Scientist: The target site has a phenylalanine on a loop, near a second loop bearing a leucine and an arginine. The protein is a Corynebacterium glycogen debranching enzyme N-terminal domain-containing protein.

Target sequence: MIWRDNLLIREDDDPPAEGGARLAAVEDGTLRFGATPLRFTSGNPADLRAEGAHGEQFAVRKTSFTVARYAADCNGAAYELNRTGLRPRREIVDAQGNIVALTVARANGDLAVTVPREITLDIVFMTWCLTLIDAPVRRTRY

Starting minibinder: PSRRELLRLLRRLFREFREFLRFFREFIDELEENGGYIDEDDERTLRNFIEEFRRLRRNYREILRELFQ

A model of the two together, with the target as the first chain:
Amino acid sequence: MIWRDNLLIREDDDPPAEGGARLAAVEDGTLRFGATPLRFTSGNPADLRAEGAHGEQFAVRKTSFTVARYAADCNGAAYELNRTGLRPRREIVDAQGNIVALTVARANGDLAVTVPREITLDIVFMTWCLTLIDAPVRRTRY
Amino acid sequence: PSRRELLRLLRRLFREFREFLRFFREFIDELEENGGYIDEDDERTLRNFIEEFRRLRRNYREILRELFQ
């Protein structure tokens, strides 16, 4: 699947069909995944934050001087979003050491996302933050 | 920040410089294995490397300035 512009889409739909491949979107500082909204409350590239409809707290923050290491807290669930080399490629790892997503940022602004198991709200939030961190043109909608 | 905290930051910064340079060496090695071909993604990677290197240098200067203030 790919973050392209403000949309998370499946690669196998060559245009999105009715009922389509759109998994998530970010519009006006709000990320939507299914029926769940997250409103961004900080656009700081070193400390991105969002809040759920019931006050759930989501954050991605830089933990290194470079952009090599980030940590996330998604309503109490902890993750690490670490670059695996010089290229803008990351492994997202949960508190148990499991890889929950792989990301590859492209020069064209796309972020390719591979999810070994099931896509979750946490993964959607973290990978959107990585579009801001690893994209060629870093922008915050918030 | 205390002098002890500034020294801890310098140790962290040094470790990150070493990691950053290791990543760069690995990247160059990969390019050489691929015949020296550089695509658009690789060009962007090199530009980002330069910007990150500059930021690390600024952090180093700032920490030293505070330490010897």
């Amino acid at each position: 699947m790919i973050w392209r512009d403000n949309l998370l889409i499946r690669e196998d739909d060559d245009p999105p069909a009715e009922g389509g491949a759109r998994l998530a979107a970010v519009e006006d500082g709000t990320l939507r995944f299914g029926a769940t909204p997250l409103r961004f409350t900080s656009g700081n590239p070193a400390d991105l934050r969002a809040e759920g409809a019931h006050g759930e707290q989501f954050a991605v923050r830089k933990t290194s001087f470079t952009v090599a290491r980030y940590a996330a807290d998604c309503n109490g669930a902890a993750y690490e979003l670490n670059r695996t080399g010089l290229r803008p490629r990351r492994e997202i790892v949960d508190a148990q050491g499991n890889i929950v997503a792989l990301t590859v940022a492209r020069a064209n602004g796309d972020l390719a996302v591979t999810v070994p198991r099931e896509i979750t709200l946490d993964i959607v939030f973290m990978t959107w933050c990585l579009t801001l961190i690893d994209a060629p043109v870093r922008r915050t909608r918030y | 920040p205390s002098r002890r905290e500034l020294l801890r930051l310098l140790r962290r910064l040094f470790r990150e410089f070493r990691e950053f340079l290791r990543f760069f060496r690995e990247f160059i090695d990969e390019l050489e294995e691929n015949g020296g071909y550089i695509d658009e993604d690789d060009e962007r990677t090199l530009r980002n490397f330069i910007e990150e290197f500059r930021r690390l240098r600024r952090n180093y200067r700032e920490i030293l300035r505070e330490l010897f203030q």

How do they meet?

Colleague: Two binder helices lie across those loops, at F65 and L86. Residues we number above 60 are the target's, and the rest are the binder's. All structures and binding changes here are a computer model's predictions, not measurements. Each candidate is compared with the template, the best design so far.

Scientist: In helix 1, F24 and F27 rest on L86, and F27 also on R87. What about F24Y with F27W?

Colleague: The predicted effect is negative. Both new rings keep the same partners, so the contacts don't explain it.

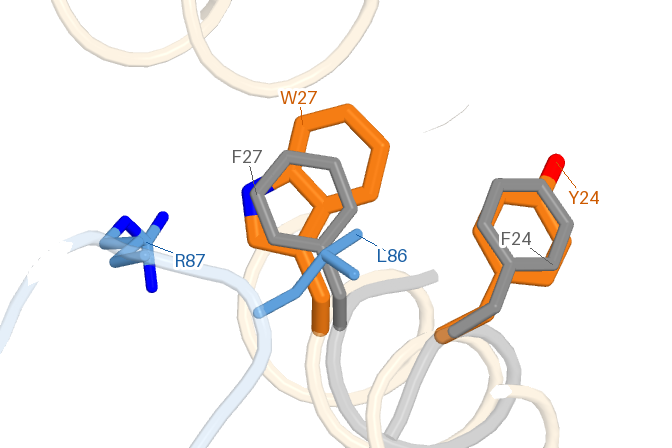
F24Y and F27W beside L86 and R87, with old side chains gray, new ones orange and target residues blue. Only one of the repeated predictions is pictured each time, with dashes for its possible hydrogen bonds; only those that persist from model to model count as bonds in the text.

Scientist: Take L9Q, L13V, F23D and E52D. The leucines meet F65, and F23 covers T84, G85 and L86. In helix 2, E52 hydrogen-bonds to V67's backbone and forms a salt bridge with R83.

Colleague: That brings a predicted loss. D52 keeps both bonds, but D23 leaves T84. Less hydrophobic cover on the loops may be the cost.

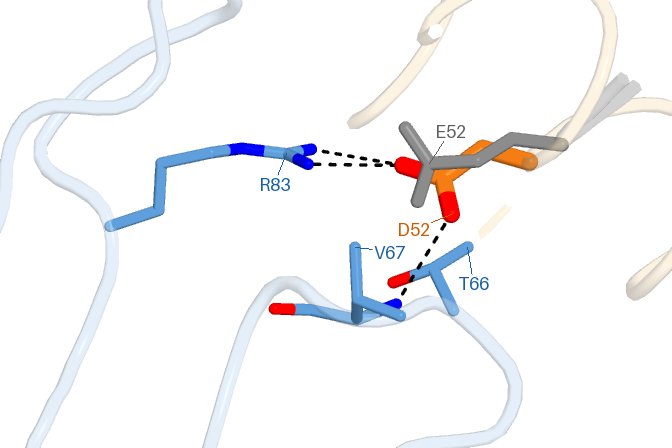
E52D with target T66, V67 and R83.

Scientist: And L9I, at the edge of F65, with E52A, at the link to V67 and R83?

Colleague: A large predicted loss. A52 has no lasting contact, and binder D41's bridge to R106 disappears too. Removing the carboxylate probably unmoors helix 2.

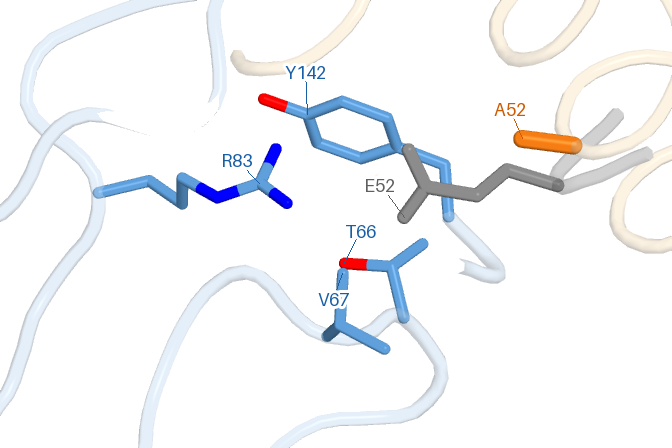
E52A near target T66, V67, R83 and Y142.

Scientist: F23, F27 and F49 surround L86, while E40 touches A107. What do F23L, F27M, E40V and F49Y do?

Colleague: The predicted effect is strongly negative, with no reliable binding arrangement. Changing so many rings around L86 may spoil the fit.

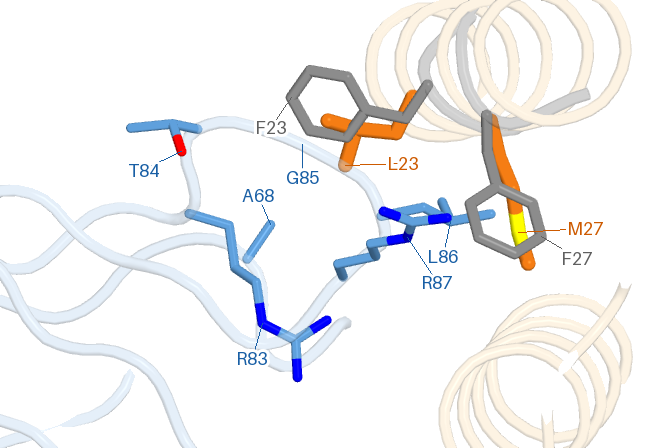
F23L and F27M around target residues R83 to R87.

Scientist: E16 in helix 1 lies against S64 and F65 and hydrogen-bonds to the F65 and T66 backbone. Suppose E16A joins E40K, beside A107.

Colleague: The predicted loss is large. Both new residues only graze the target, and the bridges to R83 and R106 vanish. Alanine cannot make those hydrogen bonds, and lysine may suit this arginine-rich surface poorly.

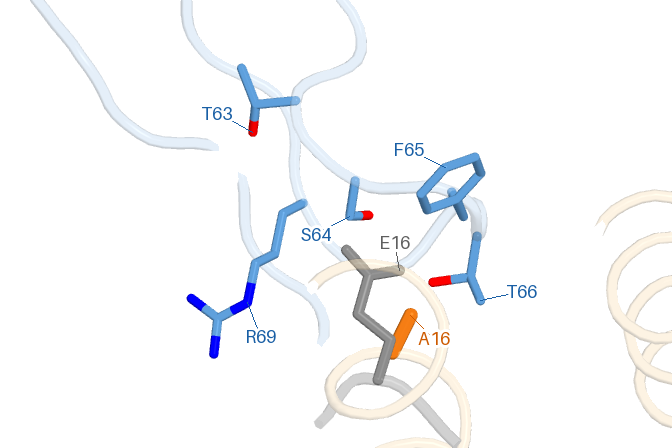
E16A beside target T63 to T66 and R69.

Scientist: How about L9V, R12K and L13I, all by F65, plus E52W at the V67 and R83 link?

Colleague: The predicted effect is heavily negative, and the binder's placement becomes uncertain. A bulky, uncharged tryptophan is a plausible culprit, though it isn't tested alone.

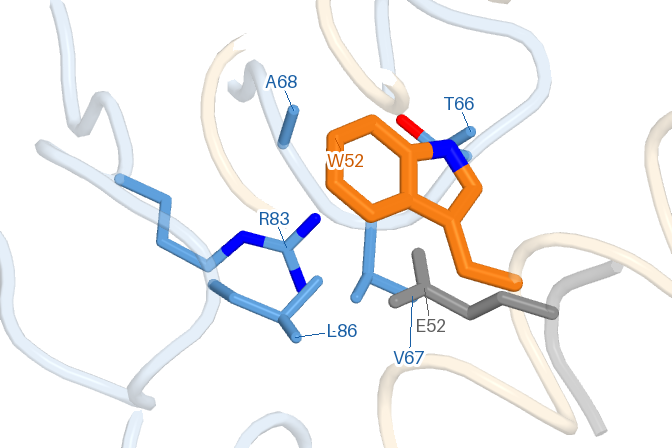
E52W laid onto the template's pose, near T66, V67, A68, R83 and L86.

Scientist: L21 has no regular target contact, and N59 in helix 2 touches F65. What of L21M with N59H?

Colleague: This gives a predicted gain and becomes the template. M21 stays off the target, while H59 meets F65. Its ring may pack better than an amide, although methionine could help internally.

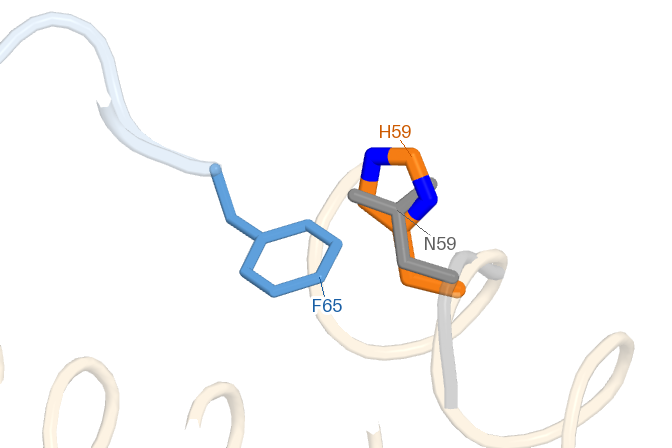
N59H beside target F65.

Scientist: Now F23E and E52D, changing the ring over T84 to L86 and the acid at V67 and R83?

Colleague: The pair yields a predicted loss. Both acids bridge to R83, but E16 loses its bond to T66. The new charge pairing may not repay that and the missing ring.

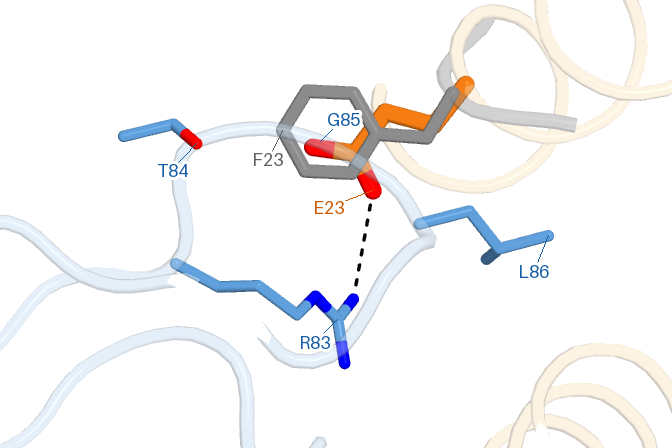
F23E with target R83, T84, G85 and L86.

Scientist: Consider E19V, F23Q, L31I and L56N. E19 pairs with R69, F23 covers the L86 loop, L31 grazes R87 and L56 rests on T66.

Colleague: The predicted effect is negative. V19 and I31 lose touch, Q23 leaves T84 and N56 only brushes the target. Several weakened contacts probably add up.

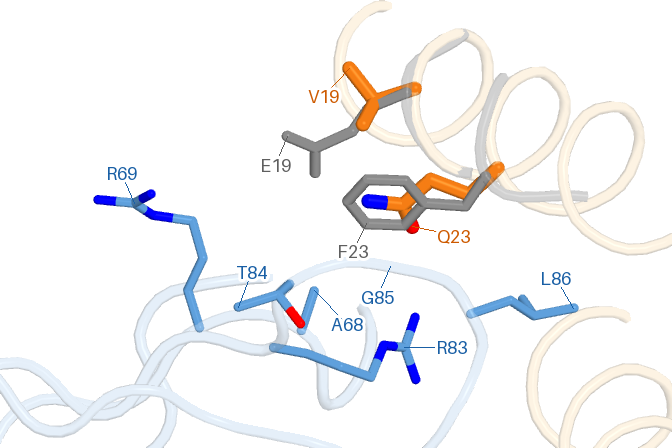
F23Q and E19V near target R69 and R83 to L86.

Scientist: What if E52D, at V67 and R83, accompanies H59N, restoring asparagine against F65?

Colleague: There is a large predicted loss. N59 still meets F65, but D52 now makes neither bond. The shorter acid may depend on how its surroundings position the helix.

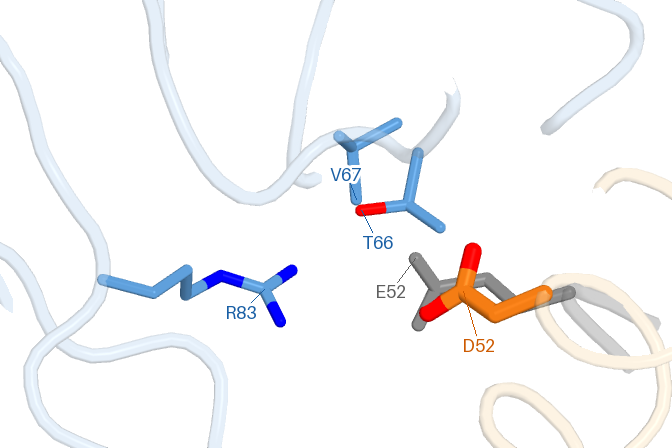
E52D beside target T66, V67 and R83.

Scientist: Then L7R, R12Q, F23E and R44F? L7 is off the interface, R12 touches F65, F23 covers the L86 loop, and R44 in helix 2 meets A107 and P136.

Colleague: The predicted effect is positive, so these mutations enter the template. F44 spreads across P88, A105, R106, A107, A135 and P136, E23 bridges to R83, and Q12 stays on F65. A ring plausibly suits that proline- and alanine-rich patch, and the lower positive charge may help, but no mutation is isolated.

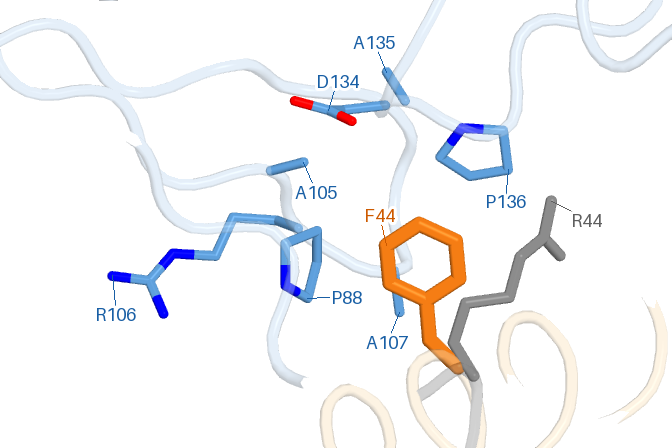
R44F among target P88, A105 to A107 and D134 to P136.

Scientist: E30 in helix 1 pairs with R87. D41 in helix 2 pairs with R106 and bonds to A107's backbone. What about E30M and D41E?

Colleague: The predicted loss is substantial. Both salt bridges go, although E41 keeps the A107 bond, and binder F20 and F24 slip off L86. The acids may help align the helices.

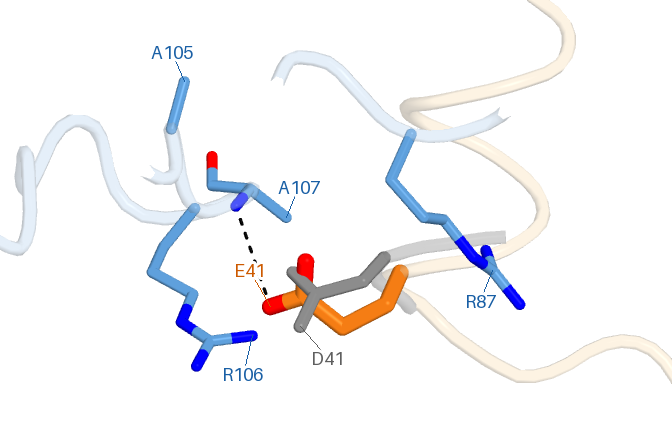
D41E with target R87, A105, R106 and A107.

Scientist: Here F20 rests on L86, and E52 touches T66 and bonds to V67 without bridging to R83. How do F20L and E52D fare?

Colleague: They produce a predicted gain and are carried forward. L20 only brushes R83 and L86, but D52 restores the bridge and binder R55 settles on V67. Given aspartate's earlier showings, any benefit probably depends on its neighbours.

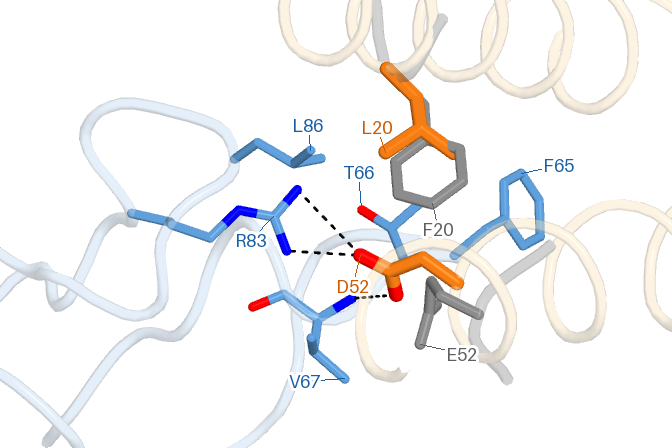
E52D and F20L near target F65, T66, V67, R83 and L86.

Scientist: And L13Q, against F65, with D52S, at T66, V67 and R83?

Colleague: The predicted effect is sharply negative. Q13 still meets F65, but S52 keeps only T66, and R55 ends up near the like-charged K62. Serine probably lacks the reach and charge needed.

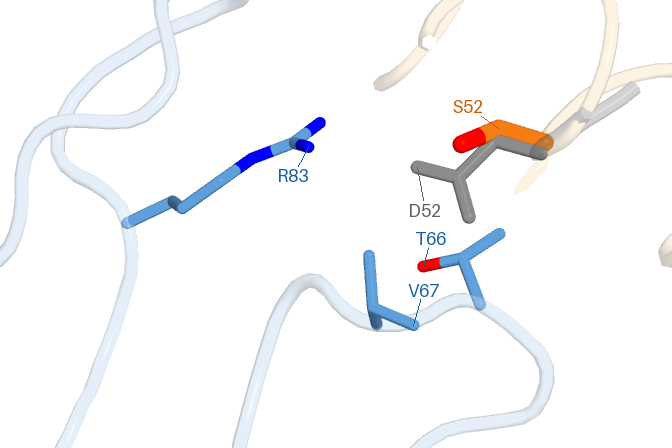
D52S with target T66, V67 and R83.

Scientist: Take L20H, E23Y, F24E and D41R. The first three positions border L86, E23 pairs with R83, and D41 holds R106 and A107.

Colleague: A large predicted loss follows. Both bridges disappear, H20 loses contact and E24 hardly reaches L86. Placing an acid by leucine and an arginine among arginines is probably unfavorable.

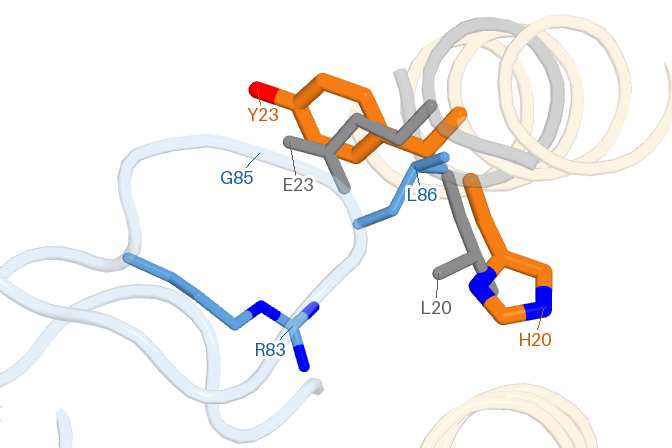
E23Y and L20H near target R83, G85 and L86.

Scientist: What about L9H and L13M on F65, F24Y on L86, and T45V in helix 2 on L86 and R87?

Colleague: The predicted effect is negative. Every partner is retained, so the contacts offer no reason.

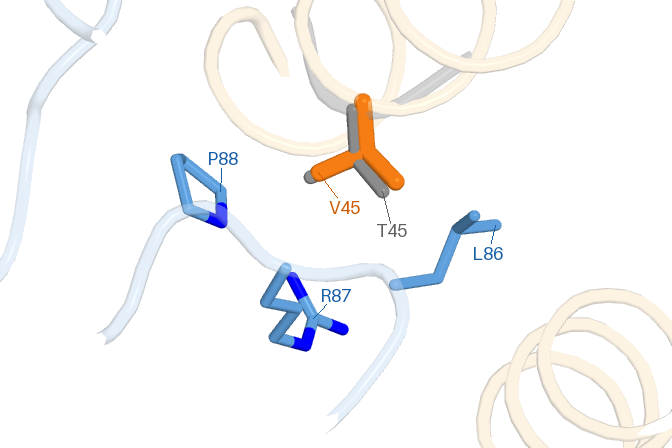
T45V beside target L86, R87 and P88.

Scientist: Suppose E23D and D41E alter the acids paired with R83 and R106.

Colleague: Predicted binding is essentially unchanged, and the template stays. Both bridges go, but packing on L86 and the A107 bond remain. These bridges seem dispensable here, which casts suspicion on E30M in the earlier pairing with D41E.

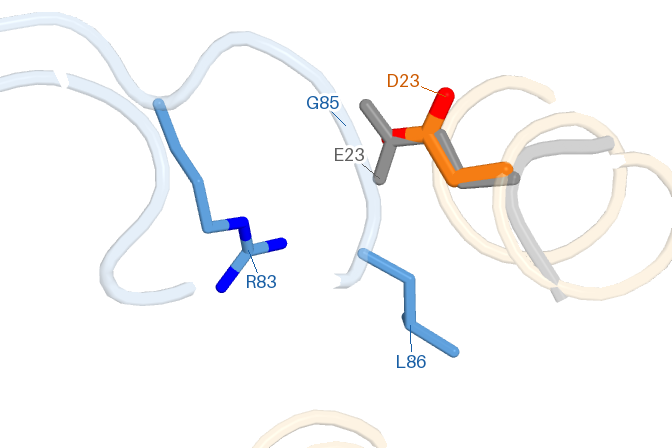
E23D with target R83, G85 and L86.

Scientist: And E16Y with F44H? E16 bonds to the F65 loop's backbone, and F44 covers P88 and A105 to A107.

Colleague: That carries a large predicted loss, with no dependable pose. Tyrosine may disrupt the backbone bonds and histidine may be too polar for the patch; either could be responsible.

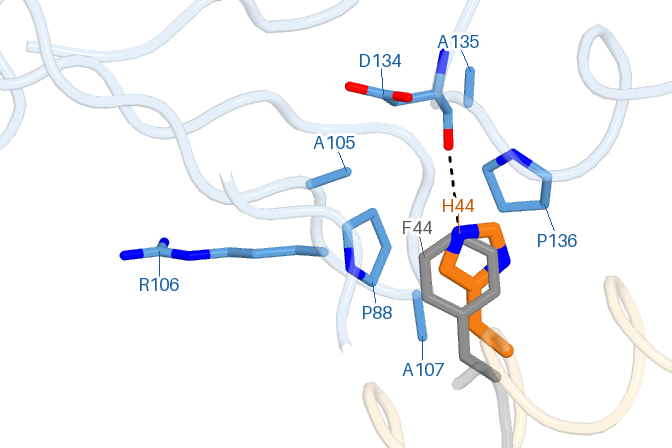
F44H among target P88, A105 to A107 and D134 to P136.

Scientist: Which design is best overall?

Colleague: The one carrying L7R, R12Q, F20L, L21M, F23E, R44F, E52D and N59H. It shows a large predicted gain over the start, with a confidently modelled interface.

Its sequence: PSRRELRRLLRQLFREFRELMREFREFIDELEENGGYIDEDDEFTLRNFIEDFRRLRRHYREILRELFQ

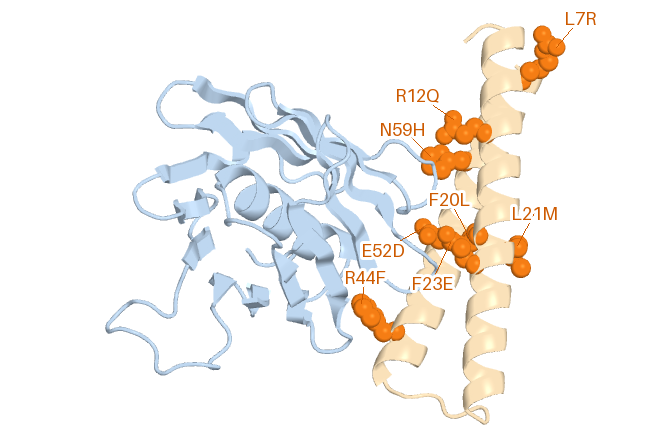
The final complex, with the target pale blue, the binder pale orange and changed side chains as orange spheres.

Scientist: So what does this target want from a binder?

Colleague: The predictions favor nonpolar cover held in place by acids. L9, L13 and H59 gather around target F65, F24, F27 and F49 around L86, and F44 lies over P88 and A105 to A107. Glutamate at 16 and an acid at 52 bond to the backbone from F65 to V67, with the better length at 52 depending on context. E30 and D42 pair with R87, while 23 and 41 appear to tolerate either acid.

Since mutations come in groups, the cautions are inferences. The predictions argue against removing the acids at 16, 30 or 52, putting positive charges at 40 or 41, or making the rings at 24 and 44 more polar.